# A nanobody against the helical face of a leucine rich repeat variant

A site that mixes exposed hydrocarbon with charged groups poses a double problem: a binder must cover the nonpolar surface closely while leaving each charge with water or a partner. The target here, a leucine rich repeat variant protein from Streptomycetaceae, presented such a site, with tryptophan, methionine and leucines beside arginines and acidic residues on a largely helical surface. All structures and binding effects described here were computed, not measured.

Target sequence: MEEQQPSTSAPTTGCDRSTGPDLRNGLQNDLRNDLRNDPWDDLMDQLLDDPSEEVRRAATLRTRDTAALWRAAEDVPAVRAAAAANPHAPADLLAELADDHDGDVRAAVVRNPACPPGLRHRVAAAHAQAPSPCTPKH

Starting nanobody (VHH) sequence: QVQLVESGGGLVQPGGSLRLSCAASRSIDDFLVMGWYRQAPGKERESVASHLRDGSTYYADSVKGRFTISRDNAKNTVYLQMNSLKPEDTAVYYCTTIDFSTGDESWGQGTQVTVSS

Predicted complex (target, then binder):
Amino acid sequence: MEEQQPSTSAPTTGCDRSTGPDLRNGLQNDLRNDLRNDPWDDLMDQLLDDPSEEVRRAATLRTRDTAALWRAAEDVPAVRAAAAANPHAPADLLAELADDHDGDVRAAVVRNPACPPGLRHRVAAAHAQAPSPCTPKH
Amino acid sequence: QVQLVESGGGLVQPGGSLRLSCAASRSIDDFLVMGWYRQAPGKERESVASHLRDGSTYYADSVKGRFTISRDNAKNTVYLQMNSLKPEDTAVYYCTTIDFSTGDESWGQGTQVTVSS
Repeated sequence: MEEQQPSTSAPTTGCDRSTGPDLRNGLQNDLRNDLRNDPWDDLMDQLLDDPSEEVRRAATLRTRDTAALWRAAEDVPAVRAAAAANPHAPADLLAELADDHDGDVRAAVVRNPACPPGLRHRVAAAHAQAPSPCTPKH
Repeated sequence: QVQLVESGGGLVQPGGSLRLSCAASRSIDDFLVMGWYRQAPGKERESVASHLRDGSTYYADSVKGRFTISRDNAKNTVYLQMNSLKPEDTAVYYCTTIDFSTGDESWGQGTQVTVSS
């Protein structure tokens, strides 16, 4: 009776991110119960409001709550980049973050496997025309 | 990637005790959360206990007062002390983490705990 395992064991590659995404579309079929009973949801909700931006960033990378991702999109750049990197980020959030002032946020959108191909192409084209603000030269 | 290795499971009579160990391949200070889930035959996976980066802990209501999570940073190991075990605690117990830097969730292979007369 091998019912279900935690879904983190099913890597989907796109970028080098670990996978968790086969649960984000809602489904394996017994997944509804898993998602409702994930105790990490409550902890992630608390940590999304932590005074430390590094804690908020880590929680933003893990959360499955799309409303929390939209709120994270209004936070500091590291947290916004985490929202852009989250495999559960909805396409309209990625479109919003694709126009972010911060280049690391825009890069995270492009690297996100959930990023629609048309959006990825549009961001790549815009980046080629607008060099990174703190680019190097060194 | 982190490797998580659980040990310490086995067969025990009701009222008995077991201590589970989870050894991580990296410092456990690298994790936002490290904890234990379990899955009983015919049931969904459920959380048991979690240890947060700041030292605070969380327990499912069904185990409060009977189970204690702790850590040994020098050994990169988290423990679950399980006292007053009941047949309802019979399950495969999985160690799981959320990486502080990436948000990635990782799981061990599981260790069987059987509580039976």

In the starting model, the binder's CDR1 placed L32 against target M44, L47 and A58, while L52 and Y58 of CDR2 met target L43. Binder V33, Y37, T96 and I98 gathered around target W40. Further along CDR3, F100 lay on the target helix bearing E54 and A58, and E105 paired with target arginines.

Each mutant was made from, and compared with, the best design so far, called the template.

## CDR3 along the target helices

The replacement F100L brought a predicted loss. Binder F100 had rested against target E54, V55 and A58 and made a backbone hydrogen bond to R57, whereas the leucine mutant could not be placed reliably. Leucine kept the nonpolar character, so the missing feature may have been the broad, flat ring.

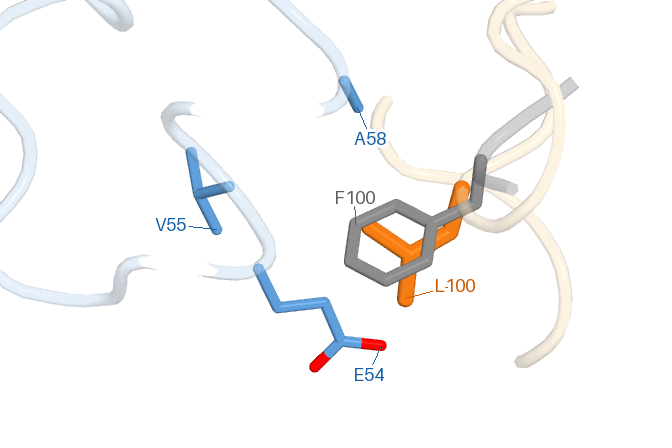
F100L beside target E54, V55 and A58, with the old side chain in gray, the new one in orange and target residues in blue. These views use one predicted model apiece and draw its polar contacts as dashes; a bond that most other predictions lack is treated as absent in the text.

With I98V, predicted binding was improved, and this mutant became the template. Isoleucine at this CDR3 position had touched target W40, M44 and R62. Valine, one carbon smaller and likewise branched near the backbone, kept W40 and R62 but gave up M44. A gain despite a lost contact suggested that the smaller residue fitted the space more comfortably.

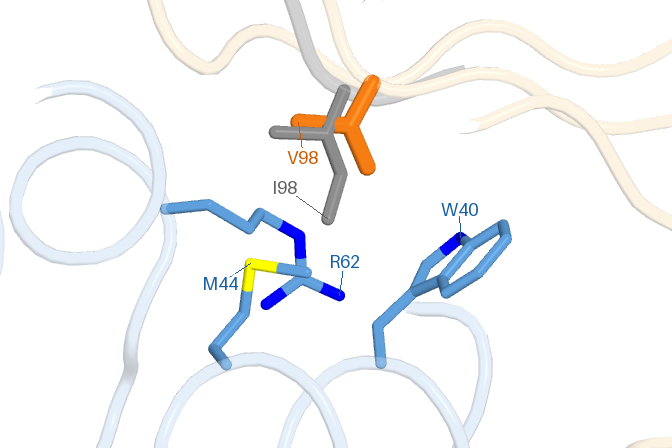
I98V with target W40, M44 and R62.

G103A, also in CDR3, was far inferior by the score. The glycine had only grazed target A58, L61 and R62, yet adding a methyl group left no dependable model of the complex. The loop may have needed either the clearance or the unusual backbone angles that glycine allows.

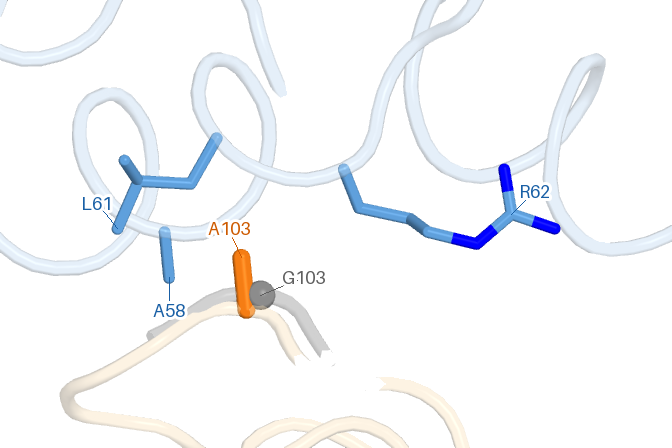
G103A laid onto the template's pose, near target A58, L61 and R62.

## Nonpolar contacts of the three loops

Combining Y58A in CDR2 with F100I in CDR3 greatly reduced predicted binding. In the template, Y58 covered target L43, and F100 met target E54 and A58 while hydrogen bonding through the backbone to R57. The mutant had no well-defined binding arrangement. Both replacements removed an aromatic surface, and their shares of the loss could not be separated.

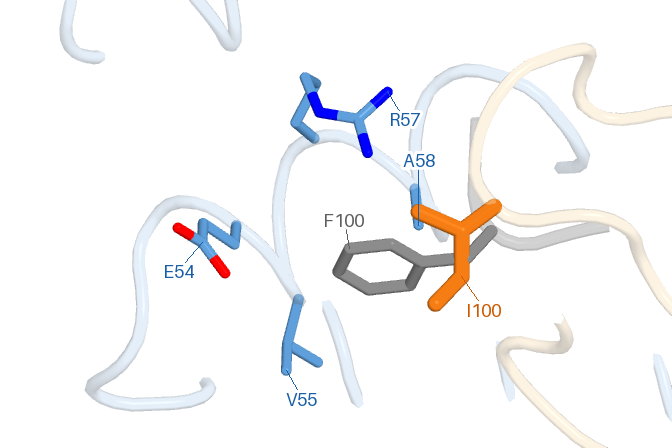
F100I from the double mutant, laid onto the template's pose beside target E54, V55, R57 and A58.

The F100E mutant was inferior to the template by the score. A flexible carboxylate side chain replaced the ring that had lain on target E54 and A58, and the binder's position became uncertain. Although target R57 offered a positive charge nearby, the loss of nonpolar surface and possible repulsion from E54 probably mattered more.

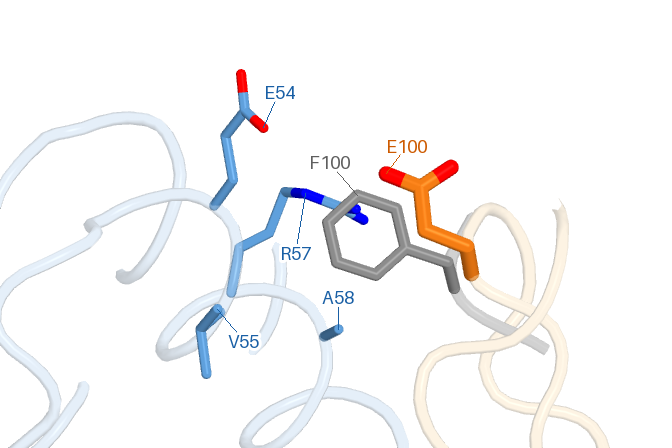
F100E overlaid on the template's pose, with target E54, V55, R57 and A58.

In CDR1, L32T produced a large predicted loss. The leucine had spanned target M44, L47 and A58, a patch well matched to a branched hydrocarbon. No trustworthy pose emerged with threonine, which presumably was too short to cover the patch and brought a hydroxyl into nonpolar surroundings.

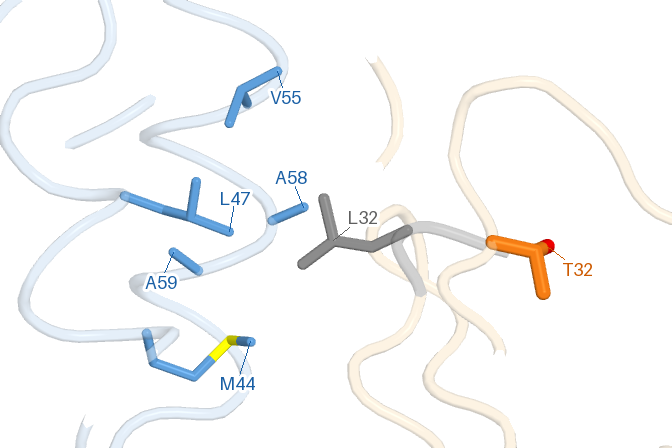
L32T laid onto the template's pose, facing target M44, L47, V55, A58 and A59.

Predicted binding was sharply reduced by F100T. The phenylalanine's contacts with target E54, R57 and A58 gave way to an unresolved complex. Threonine could in principle have made the same backbone hydrogen bond, which suggested that the side chain was what held this part of CDR3 on the helix.

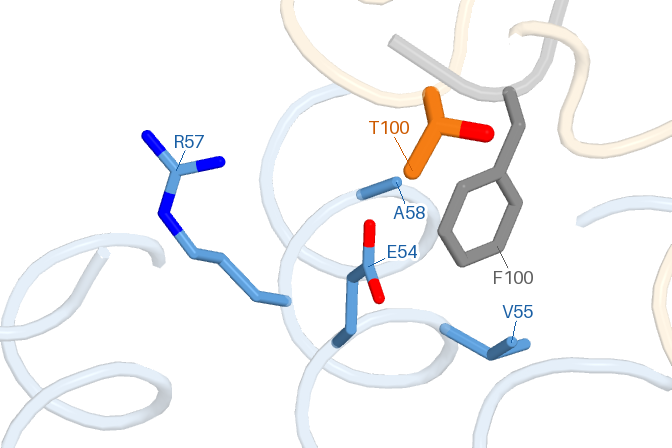
F100T near target E54, V55, R57 and A58.

V98Q proved far inferior by the score. Valine had fitted against target W40 and R62, while the glutamine mutant found no convincing position. A longer side chain ending in an amide probably suited this space poorly, since burying an amide is costly unless its hydrogen bonds are satisfied.

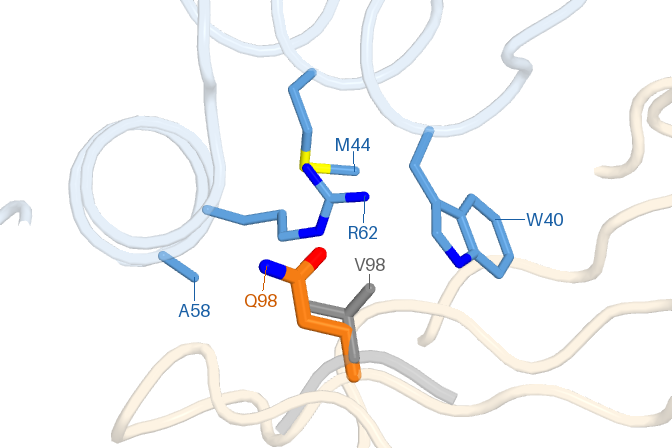
V98Q overlaid on the template's pose, among target W40, M44, A58 and R62.

A large predicted loss followed F100Y. Tyrosine retained the ring that had contacted target E54 and A58, but the complex could no longer be modelled with confidence. Aromatic character alone was evidently insufficient. The added hydroxyl may have lacked room or a partner, though the contacts did not establish why.

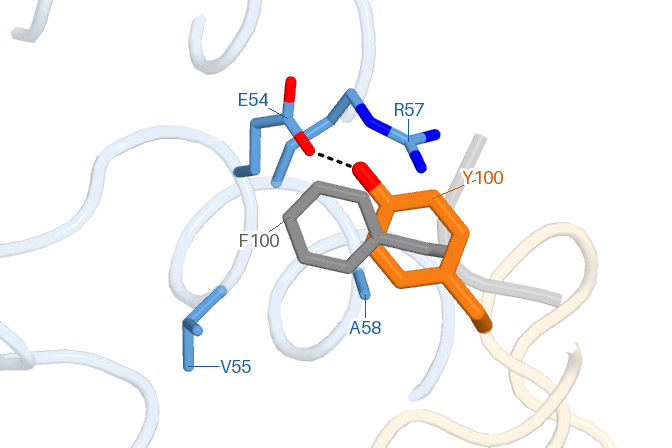
F100Y beside target E54, V55, R57 and A58.

## Around target W40 and R62

The CDR3 replacement E105D gave a predicted gain and joined V98 in the template. Glutamate had formed a salt bridge with target R62. Aspartate preserved that bridge and also settled against both W40 and R62. Holding the same charge on a shorter side chain appeared to allow a closer fit.

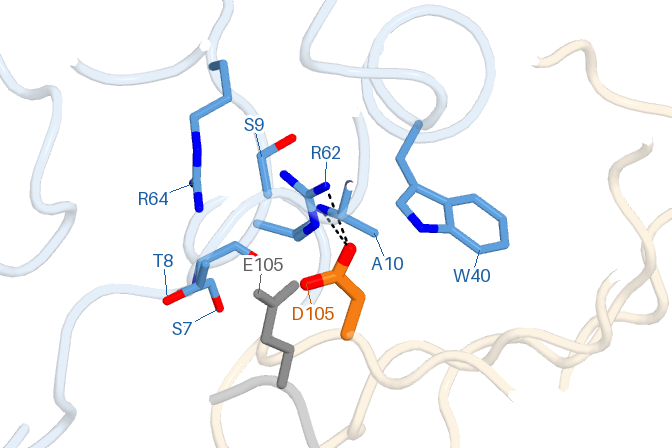
E105D with target W40, R62 and R64 and the stretch from S7 to A10.

With G103D, predicted binding was greatly reduced. Glycine's faint contacts with target A58, L61 and R62 were exchanged for a complex of uncertain geometry, despite the possible attraction between aspartate and R62. Taken with the alanine result, this pointed to a constraint of space or backbone shape.

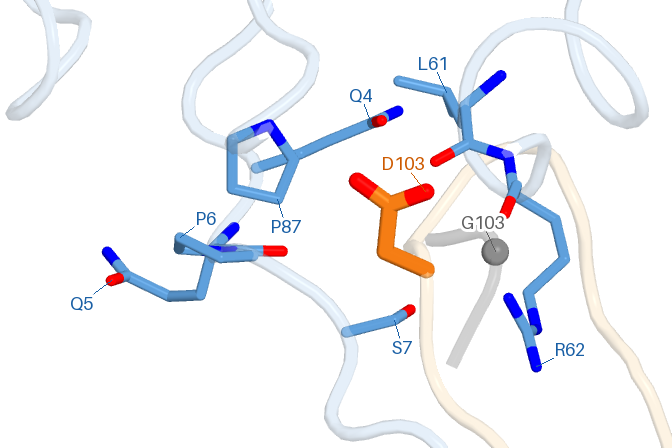
G103D laid onto the template's pose, near target L61, R62, P87 and the stretch from Q4 to S7.

The reversion V98I was far inferior by the score. Isoleucine kept valine's contacts with target W40 and R62 and regained M44, but the binder shifted, and its L32 now also reached target V55. The extra carbon seemed to be accommodated only by moving to a less favorable position. Additional contacts did not amount to a better fit.

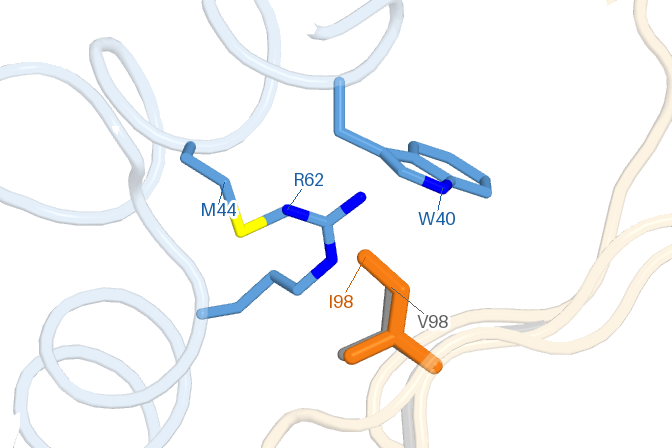
V98I with target W40, M44 and R62, the template binder laid onto the mutant's pose.

Together, T97A and D105K in CDR3 caused a large predicted loss. Binder T97 had only brushed target W40, whereas D105 had lain against W40 and formed the salt bridge with R62. The mutant could not be positioned reliably. Placing lysine opposite arginine was the likelier cause, but an effect of T97A on the loop could not be excluded.

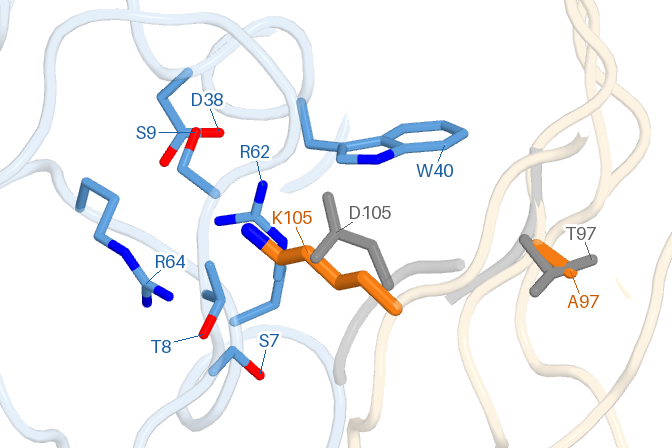
D105K and T97A overlaid on the template's pose, with target residues including D38, W40, R62 and R64.

## The tip and base of CDR3

F100L, now made in the template carrying V98 and D105, strongly reduced predicted binding. Here the phenylalanine contacted target E54, V55 and A58 and kept its backbone bond to R57. Leucine again yielded no credible pose, so the gains elsewhere in the loop had apparently not made the ring dispensable.

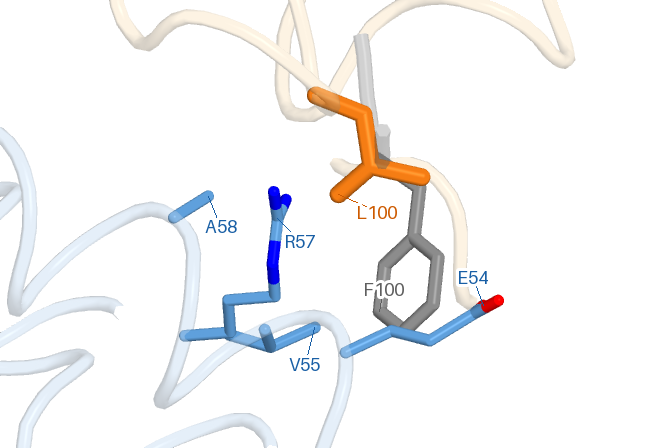
F100L with target E54, V55, R57 and A58.

The double mutant T96S and S101L was superior by the score, and both replacements were carried forward. Threonine at position 96 had simply rested against target W40; serine kept that contact and added a hydrogen bond to it. At position 101, leucine maintained the same backbone hydrogen bond to target R57 as serine had. The new bond to W40 offered a plausible explanation, but neither replacement was tested alone.

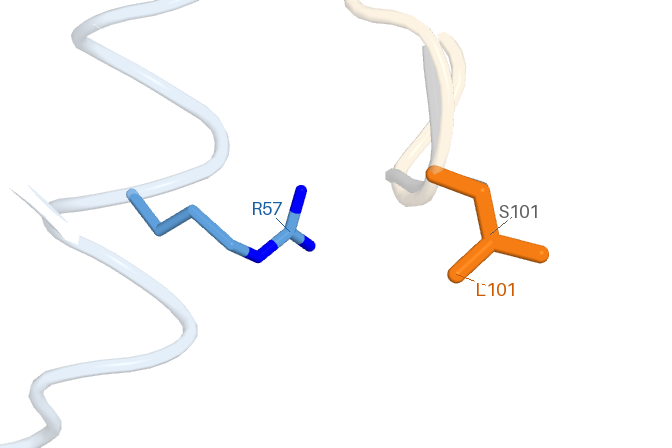
S101L beside target R57.

On its own, F100I led to a large predicted loss. Isoleucine retained contact with target E54 but lost A58 and the backbone bond to R57. The binder moved, bringing its L32 onto target V55 and giving its G103 a backbone hydrogen bond to target R62, but these did not compensate. A branched side chain seemed unable to reproduce the flat ring's fit along the helix.

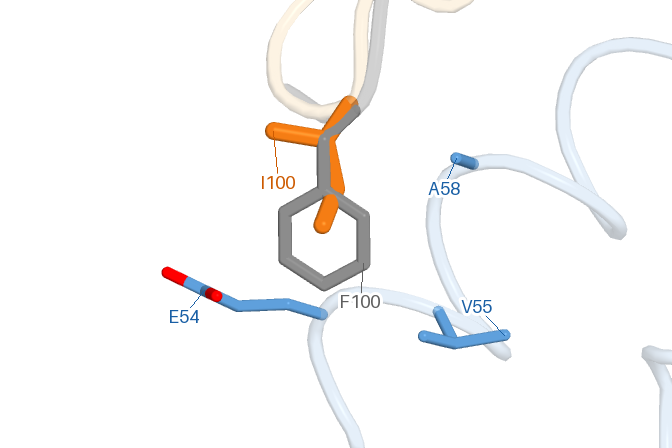
F100I near target E54, V55 and A58, the template binder laid onto the mutant's pose.

S96D paired with T102S was far inferior by the score. Binder S96 had both touched and hydrogen bonded to target W40, while T102 had scarcely reached target L61. No reliable complex was obtained. Burying a charge beside the tryptophan was a reasonable suspect, although the pairing left the cause unproven.

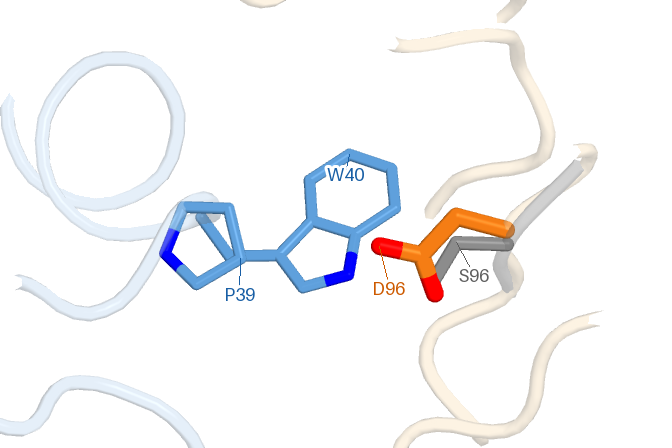
S96D laid onto the template's pose, next to target P39 and W40.

## The interface as a whole

The best design carried T96S, I98V, S101L and E105D, all in CDR3. It was far superior to the starting nanobody by the score, and its interface was predicted with moderate confidence.

Its sequence: QVQLVESGGGLVQPGGSLRLSCAASRSIDDFLVMGWYRQAPGKERESVASHLRDGSTYYADSVKGRFTISRDNAKNTVYLQMNSLKPEDTAVYYCSTVDFLTGDDSWGQGTQVTVSS

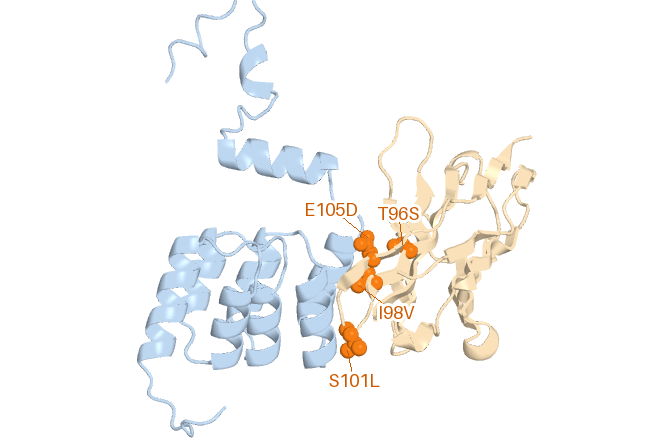
The whole final complex, with the target in pale blue, the binder in pale orange and the side chains that differ from the start as orange spheres.

The predictions favored a binder that surrounded target W40 with compact side chains. Valine at binder position 98 was preferred to isoleucine or glutamine, and serine at 96, introduced together with L101, supplied a hydrogen bond. At 105, a short acidic residue best matched target R62. Binder V33, Y37, L52, Y58 and W107 completed the cover over target P39, W40, L43 and L47, though none was tested individually.

Elsewhere, the models favored keeping leucine at binder position 32 over target M44, L47 and A58, phenylalanine at 100 against target E54 and A58, and glycine at 103. They argued against every tested substitute for that phenylalanine, including tyrosine, against threonine at 32, and against adding a side chain at 103. Less certainly, because the evidence came from double mutants, they also disfavored a negative charge at 96 and a positive charge at 105.